# Editing a nanobody against a DUF86 domain-containing protein

The target is a DUF86 domain-containing protein from Ignavibacteria.

Target sequence: MGNEDRIRILHMIDAAVEALSFIDDVDKKIFSQSRILILSVIKDIEIIGEAASKISEETKLLYSEIPWKDIVGMRNRLIHGYFDVNINLVWNTTKNNLPPLIKSLKEIITKENE

Starting nanobody, numbered sequentially along the chain: EVQLQESGGGLVQAGGSLRLSCAASGRTDSLDSMGWFRQAPGKEREFVAEIDWDDDETYYADSVKGRFTISRDNAKNTVYLQMNSLKPEDTAVYYCAAELDIVGFQLYWGQGTQVTVSS

Structure prediction before any mutation:
Amino acid sequence: MGNEDRIRILHMIDAAVEALSFIDDVDKKIFSQSRILILSVIKDIEIIGEAASKISEETKLLYSEIPWKDIVGMRNRLIHGYFDVNINLVWNTTKNNLPPLIKSLKEIITKENE
Amino acid sequence: EVQLQESGGGLVQAGGSLRLSCAASGRTDSLDSMGWFRQAPGKEREFVAEIDWDDDETYYADSVKGRFTISRDNAKNTVYLQMNSLKPEDTAVYYCAAELDIVGFQLYWGQGTQVTVSS
């Protein structure tokens, strides 16, 4: 795995951890009503998708257990989305999909370091 | 385009109070909401409070409800965070954030102000 892909994976981890921290001390009701909080989480999801889109095909094949297409597809929905994008989708993605992604990405970094 | 300047941070004893201010300058005519986040040592940035500019609705993180109050001065484009009953776990860099109501929404951050609560 090249150094550029390593940096991209680290950026994905950082953004995912930050997105989770933004909603750690709030419930879904507060999240759905806070424009700053929604935008902050959306921005982190965009960072994850952007970094994933730039990962080399070699790395994607080597770590094919990562749902690269789904990760990039979520970013594309946010880019094409009107601002009435389903808040439930953003919340559920953050709560349910980011934790296992972080675990998988951290395992890649550990394996690449020995 | 929009600049945020925090002030009011410092060192305070547990149980004490502190008032943070954040003034927005520049292109503020689309200002929609302002709020506060904080980042404790070794942790990621977390939400603290937000106030909506048009109806003054406020939102708080669970850990600060009842102790912190967000307010604003409409004439000065300034938001305040009154922090009472401070605890050592409130120690963090506090960041002001602002959101502008335009197509695509624009989010701006301040540079942060340090709050240290000694036991």

Every structure here is predicted, and every change in binding is computed from those structures, not measured.

## Trial 1: Glu99→Asn

What happens when Glu99, in the binder's CDR3 loop, becomes a shorter, neutral asparagine?

The variant outperforms the starting design in silico and becomes the parent, the design on which further edits are made. Glu99 lies against the target's Arg35 and Leu39 but forms no salt bridge. Asn99 keeps only Leu39, while the binder's Asp62 settles against the target's Asp25. A neutral side chain may be easier to accommodate beside leucine than an unpaired charge.

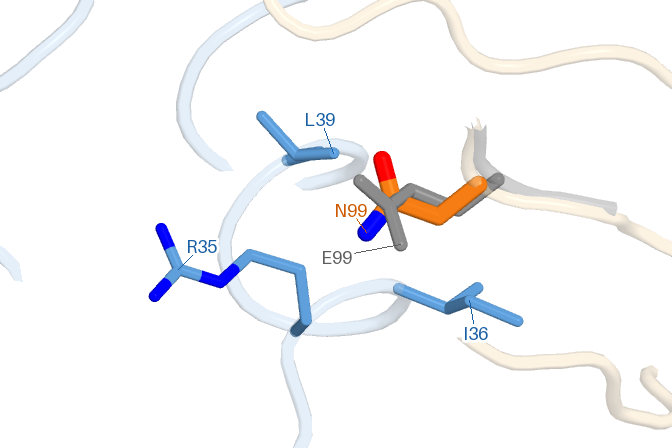
Glu99→Asn with target Arg35, Ile36 and Leu39, showing the old side chain in gray, the new one in orange and target residues in blue. Only one of the repeated predictions is pictured each time, with dashes for its possible hydrogen bonds; only those that persist from model to model count as bonds in the text.

## Trial 2: Gly104→Asn

How does the design respond when Gly104 in CDR3 gains an asparagine side chain?

It underperforms in silico, so the parent stands. Gly104 grazes the target's Tyr82, whereas Asn104 finds no lasting partner. The target's Phe83 also shifts its contact from the binder's Phe105 to Val103. Glycine may permit a loop shape that asparagine disturbs.

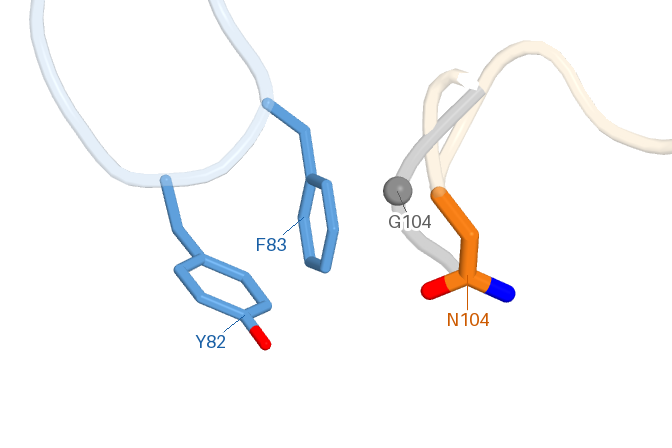
Gly104→Asn with target Tyr82 and Phe83.

## Trial 3: Leu107→Asn

What follows from replacing the nonpolar Leu107 of CDR3 with a polar asparagine?

The edit underperforms in silico and is dropped. Leu107 rests on the target's Ile36, Leu39 and Ser40. Asn107 still touches Ile36 and hydrogen-bonds to its backbone and to Ser40, but leaves Leu39. The binder's Asn99 also loses Leu39, its Tyr59 loses target Ile30, and its Ile102 replaces Phe105 against target Phe83. The new hydrogen bonds apparently do not repay the lost nonpolar contact.

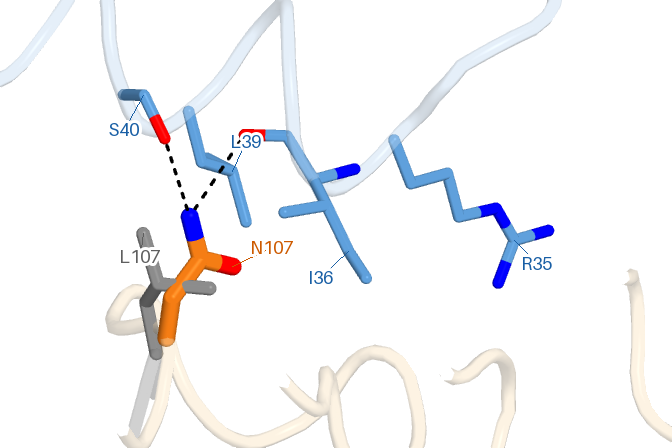
Leu107→Asn with target Arg35, Ile36, Leu39 and Ser40.

## Trial 4: Ser33→Ala

Changing Ser33 in CDR1 to alanine removes just a hydroxyl group. What is the effect?

In silico, the alanine variant outperforms the parent and takes its place. Ser33 touches the target's Ile36, while Ala33 touches both Ile36 and Arg35. A methyl group probably suits this spot beside isoleucine better than a hydroxyl, which is costly to strip of water. The gain comes even though the binder's Phe105 loses contact with target Phe83.

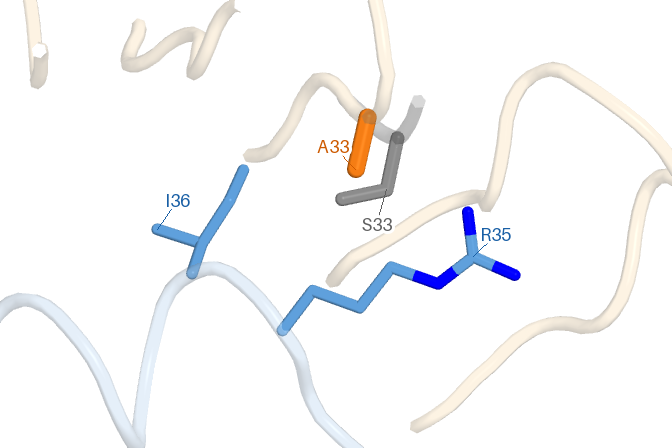
Ser33→Ala with target Arg35 and Ile36.

## Trial 5: Leu107→Asn

With Ala33 now in the parent, how does Leu107→Asn fare?

Again it underperforms in silico, and leucine stays. Here Leu107 contacts the target's Leu39 and Ser40. Asn107 touches Ile36 and Leu39 and hydrogen-bonds to Ser40 and the Ile36 backbone. Elsewhere, binder Ala97 gains target Ile36, but binder Tyr59 loses target Ile30, and the salt bridge from binder Asp52 to target Arg35 disappears. Since Leu39 is retained this time, the cost of burying a polar amide may be the common cause.

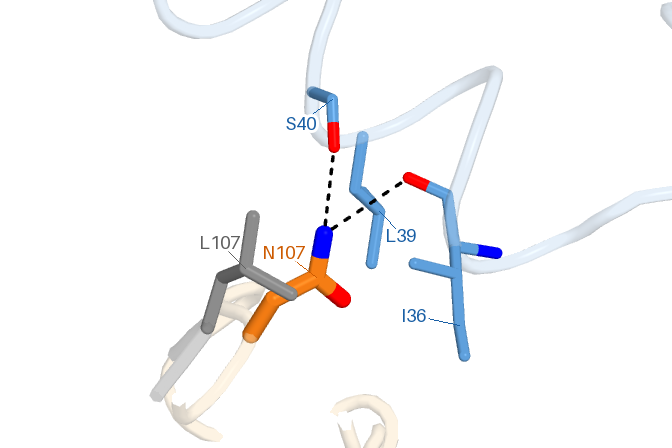
Leu107→Asn with target Ile36, Leu39 and Ser40.

## Trial 6: Phe105→Leu

What does exchanging the aromatic Phe105 of CDR3 for a smaller leucine do?

The result underperforms in silico, and phenylalanine is kept. Its ring spans the target's Leu39, Ile42 and Tyr82, of which Leu105 reaches only Leu39. The hydrogen bond from the binder's backbone to target Lys43 survives. Both side chains are hydrophobic, so the difference probably lies in the ring's breadth and reach.

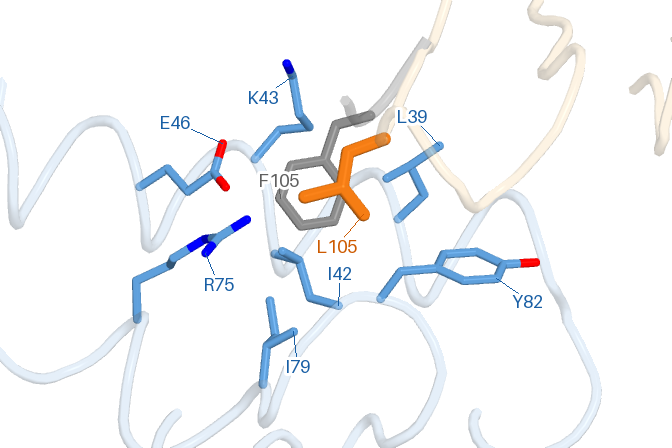
Phe105→Leu with target residues including Leu39, Ile42, Lys43 and Tyr82.

## Trial 7: Asp32→Thr

Suppose Asp32 in CDR1 becomes a neutral, branched threonine. How does the design compare?

It underperforms in silico by a wide margin and is discarded. Asp32 lies against the target's Arg35, forms a salt bridge with it and adds a hydrogen bond through its own backbone. With Thr32, the binder cannot be placed reliably on the target, so its contacts are unknown. Loss of the charge pair is a plausible cause.

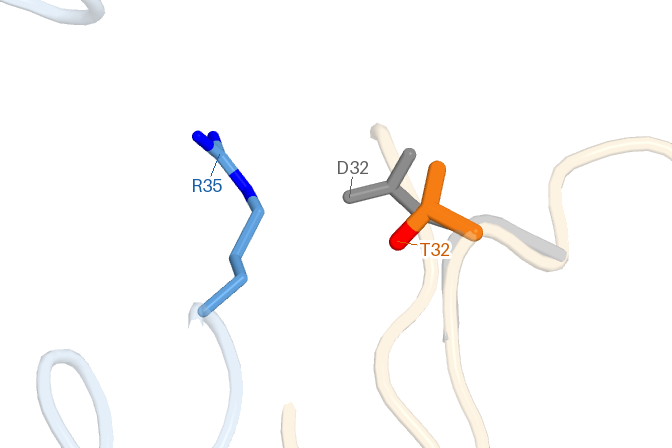
Asp32→Thr with target Arg35.

## Trial 8: Ile102→Asp

What comes of turning the hydrophobic Ile102 of CDR3 into a charged aspartate?

This variant outperforms the parent in silico, so Asp102 is carried forward with Ala33 and Asn99. Ile102 has no consistent contact with the target, and Asp102 only brushes the target's Tyr82 and Phe83. In the framework, the backbone of binder Glu44 gains a hydrogen bond to target Ser21. These contacts do not clearly explain the gain, though aspartate may better suit a position left facing water.

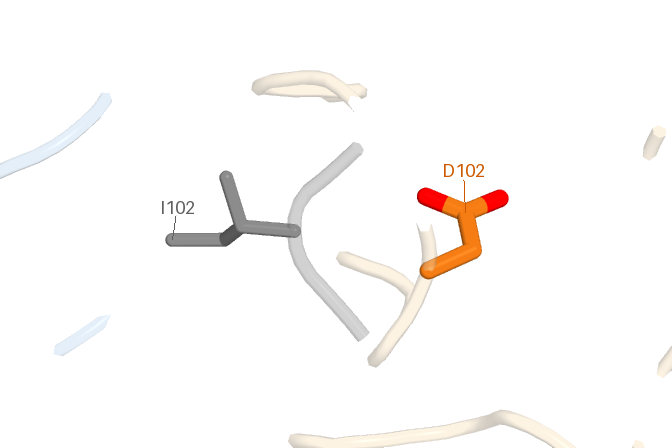
Ile102→Asp, with the old binder laid onto the new pose and no target residue near enough to draw.

## Trial 9: Asp56→Gly

What if Asp56 in CDR2 loses its side chain and becomes glycine?

The design is about level with the parent in silico, and the edit is not kept. Neither residue engages the target steadily. Binder Phe37 and Glu50 gain contacts with target Leu37, while binder Glu44 and Glu50 lose hydrogen bonds to target Ser21 and Ser34, respectively, and binder Asp52 fits less closely against target Arg35. These shifts may offset one another.

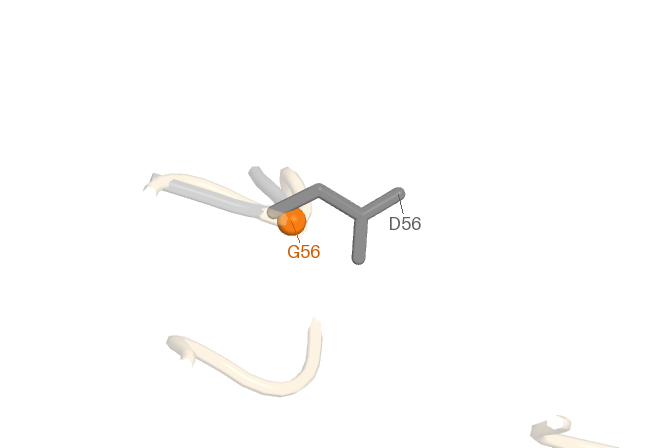
Asp56→Gly, with no target residue near enough to draw.

## Trial 10: Leu107→Asn

How does Leu107→Asn behave in a parent that also carries Asp102?

As before, asparagine underperforms in silico and is set aside. It touches the target's Ile36 and makes the same hydrogen bonds to that residue's backbone and to Ser40, but gives up Leu39. Binder Phe37 and Ala97 gain nonpolar contacts, while binder Glu44 loses its hydrogen bond to target Ser21. The same outcome in three parents suggests that the amide itself is the poor fit.

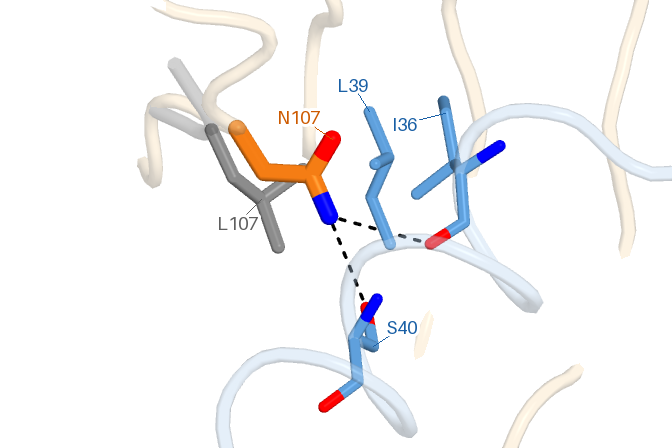
Leu107→Asn with target Ile36, Leu39 and Ser40.

## Trial 11: Tyr59→Trp

What is the effect of enlarging Tyr59 in CDR2 to tryptophan?

The variant underperforms heavily in silico, leaving the parent unchanged. Tyr59 sits against the target's Ile30, Gln33 and Ser34. Trp59 keeps Ile30 and Gln33, even hydrogen-bonding to the latter, but loses Ser34. Binder Ala33 and Asp52 no longer nestle against target Arg35, and binder Glu44 loses its hydrogen bond to target Ser21. The larger ring may push the surrounding interface out of register.

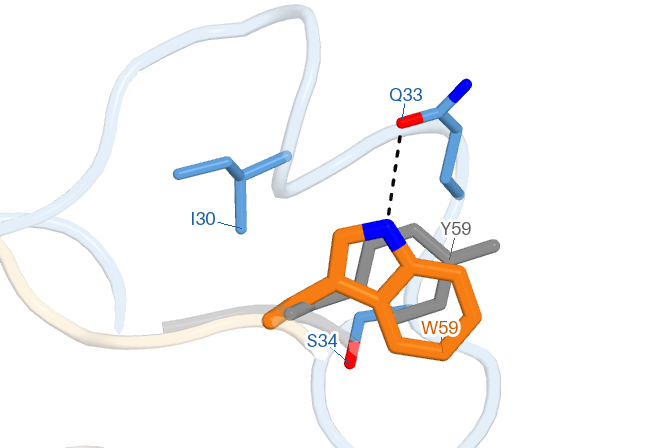
Tyr59→Trp with target Ile30, Gln33 and Ser34.

## Trial 12: Asp52→Arg

Asp52→Arg reverses a charge in CDR2. Where does that leave the design?

It roughly matches the parent in silico, and Asp52 stays. Asp52 touches the target's Arg35 and forms a salt bridge with it, whereas Arg52 merely skims target Gln33. Binder Ala33 also loses target Ile36, and binder Glu44 its hydrogen bond to target Ser21. The contacts do not explain why these losses cost so little, but this salt bridge appears dispensable.

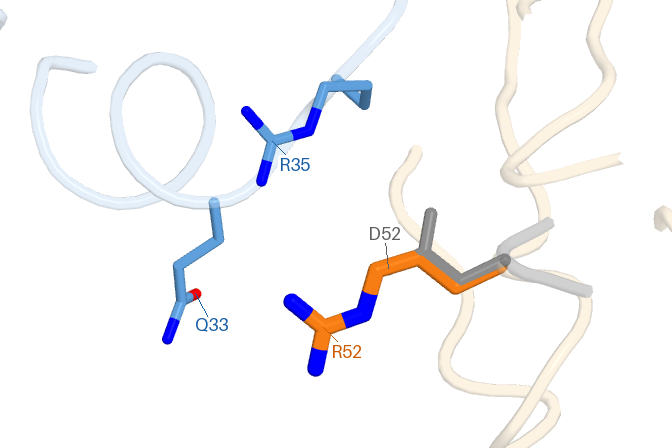
Asp52→Arg with target Gln33 and Arg35.

## Trial 13: Leu107→Val

How does valine, smaller but still nonpolar, compare with the binder's Leu107?

The two come out about even in silico, so the parent keeps leucine. Val107 holds on to the target's Leu39 and trades Ser40 for Ile36. Binder Phe37 and Ala97 also pick up target Leu37 and Ile36, respectively. The site seems to tolerate a smaller side chain that remains hydrophobic.

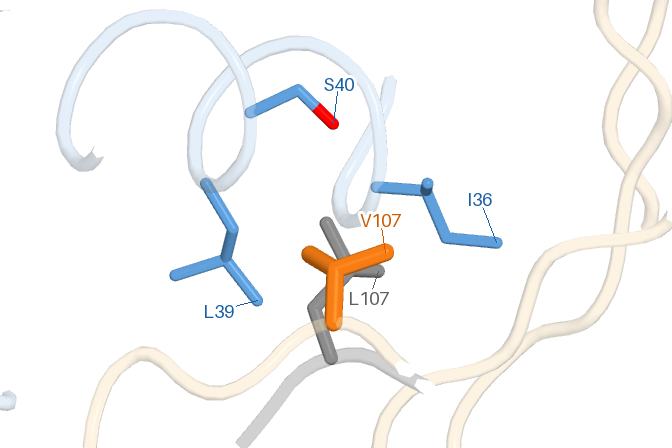
Leu107→Val with target Ile36, Leu39 and Ser40.

## Trial 14: Leu107→Thr

Threonine resembles valine, with a hydroxyl in place of one methyl group. What does Leu107→Thr do?

It underperforms the parent sharply in silico and is not adopted. Thr107 hydrogen-bonds to the target's Ser40 but loses leucine's close fit against Leu39 and Ser40. Binder Glu44 also loses its contact with target Glu18 and its hydrogen bond to target Ser21. Binder Phe37 and Ala97 gain the same contacts as with valine, so the contrast points to polarity, more than size, as the likely problem.

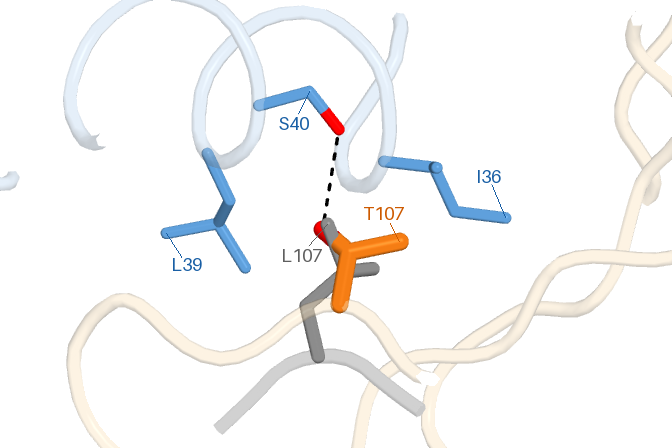
Leu107→Thr with target Ile36, Leu39 and Ser40.

## Trial 15: Asp54→Tyr

What happens when Asp54 in CDR2 gives way to an aromatic tyrosine?

Tyrosine underperforms in silico, and aspartate remains. Asp54 forms a salt bridge with the target's Arg35, while Tyr54 makes no persistent contact. That arginine also loses its contact with binder Ala33 and its hydrogen bond to the backbone of binder Asp32. Asp54 may therefore help position it for its other partners.

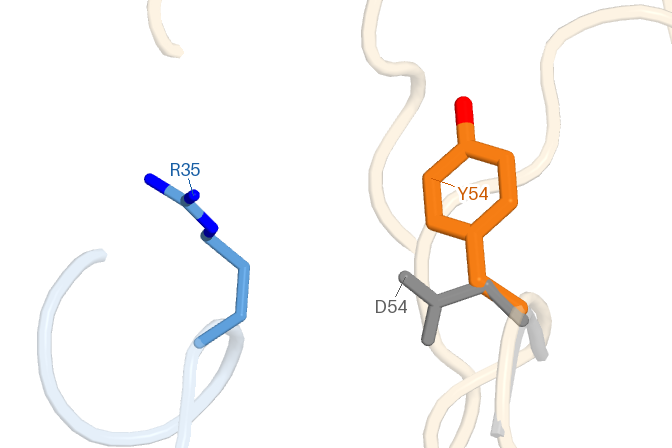
Asp54→Tyr with target Arg35.

## Trial 16: Gly35→Asp

How does the design fare with aspartate in place of the binder's Gly35, in CDR1?

In silico it underperforms by a large margin, and the parent is retained. Gly35 lightly touches the target's Ile36. The variant yields no trustworthy arrangement of the complex, so any explanation is tentative. Glycine probably leaves room for Ile36, whereas aspartate would bring bulk and charge to a nonpolar surface.

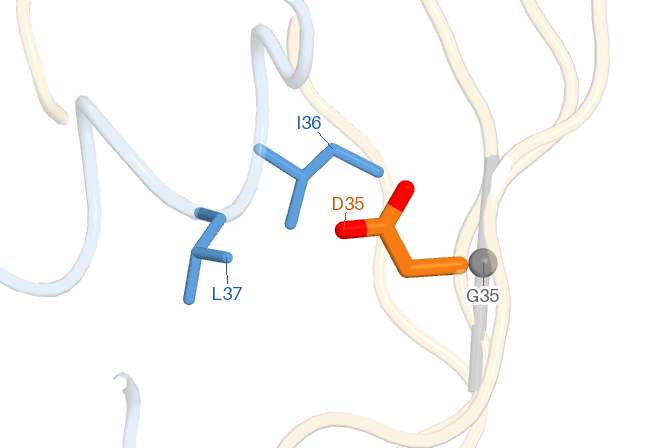
Gly35→Asp, with the variant laid onto the parent's pose beside target Ile36 and Leu37.

## The design with Ser33→Ala, Glu99→Asn and Ile102→Asp

The best design overall is the parent established in trial 8. With these three edits it far outperforms the starting nanobody in silico, and its interface is predicted with confidence.

Final sequence: EVQLQESGGGLVQAGGSLRLSCAASGRTDSLDAMGWFRQAPGKEREFVAEIDWDDDETYYADSVKGRFTISRDNAKNTVYLQMNSLKPEDTAVYYCAANLDDVGFQLYWGQGTQVTVSS

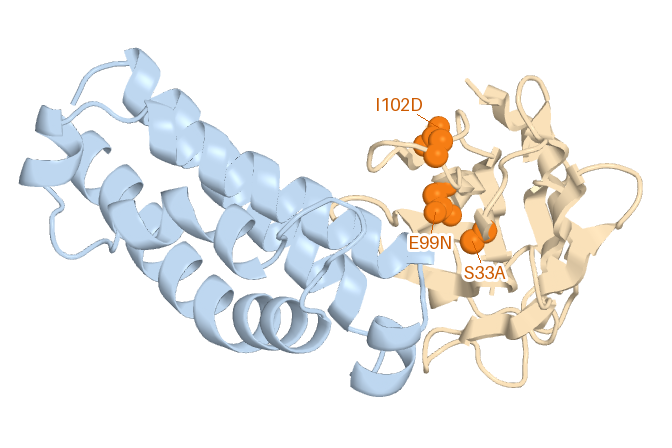
The whole final complex, with the target pale blue, the binder pale orange and the side chains that differ from the start as orange spheres.

## What this target wants from a binder

The predictions favor acidic side chains around the target's Arg35, particularly binder Asp32 and Asp54, while Asp52 appears to matter less. Beside the target's Ile36 they favor small, uncharged residues: alanine at binder position 33 and glycine at 35. Binder Glu50 hydrogen-bonds along this same stretch, and framework Phe37 and Phe47 cover a nonpolar patch that includes target Phe22, Val26 and Leu37, though no trial tests those positions.

Around the target's Leu39, predicted binding is best with a neutral Asn99, an aromatic Phe105 and a nonpolar leucine or valine at binder position 107. In the same loop, aspartate is preferred to isoleucine at 102, and glycine to asparagine at 104. Against target Ile30, Gln33 and Ser34, tyrosine is the favored ring at binder position 59.

The predictions argue against polar residues at binder position 107, leucine at 105, tryptophan at 59, aspartate at 35 and removal of the acids at 32 or 54. At both 59 and 107, they favor keeping the existing side-chain fit over gaining a hydrogen bond.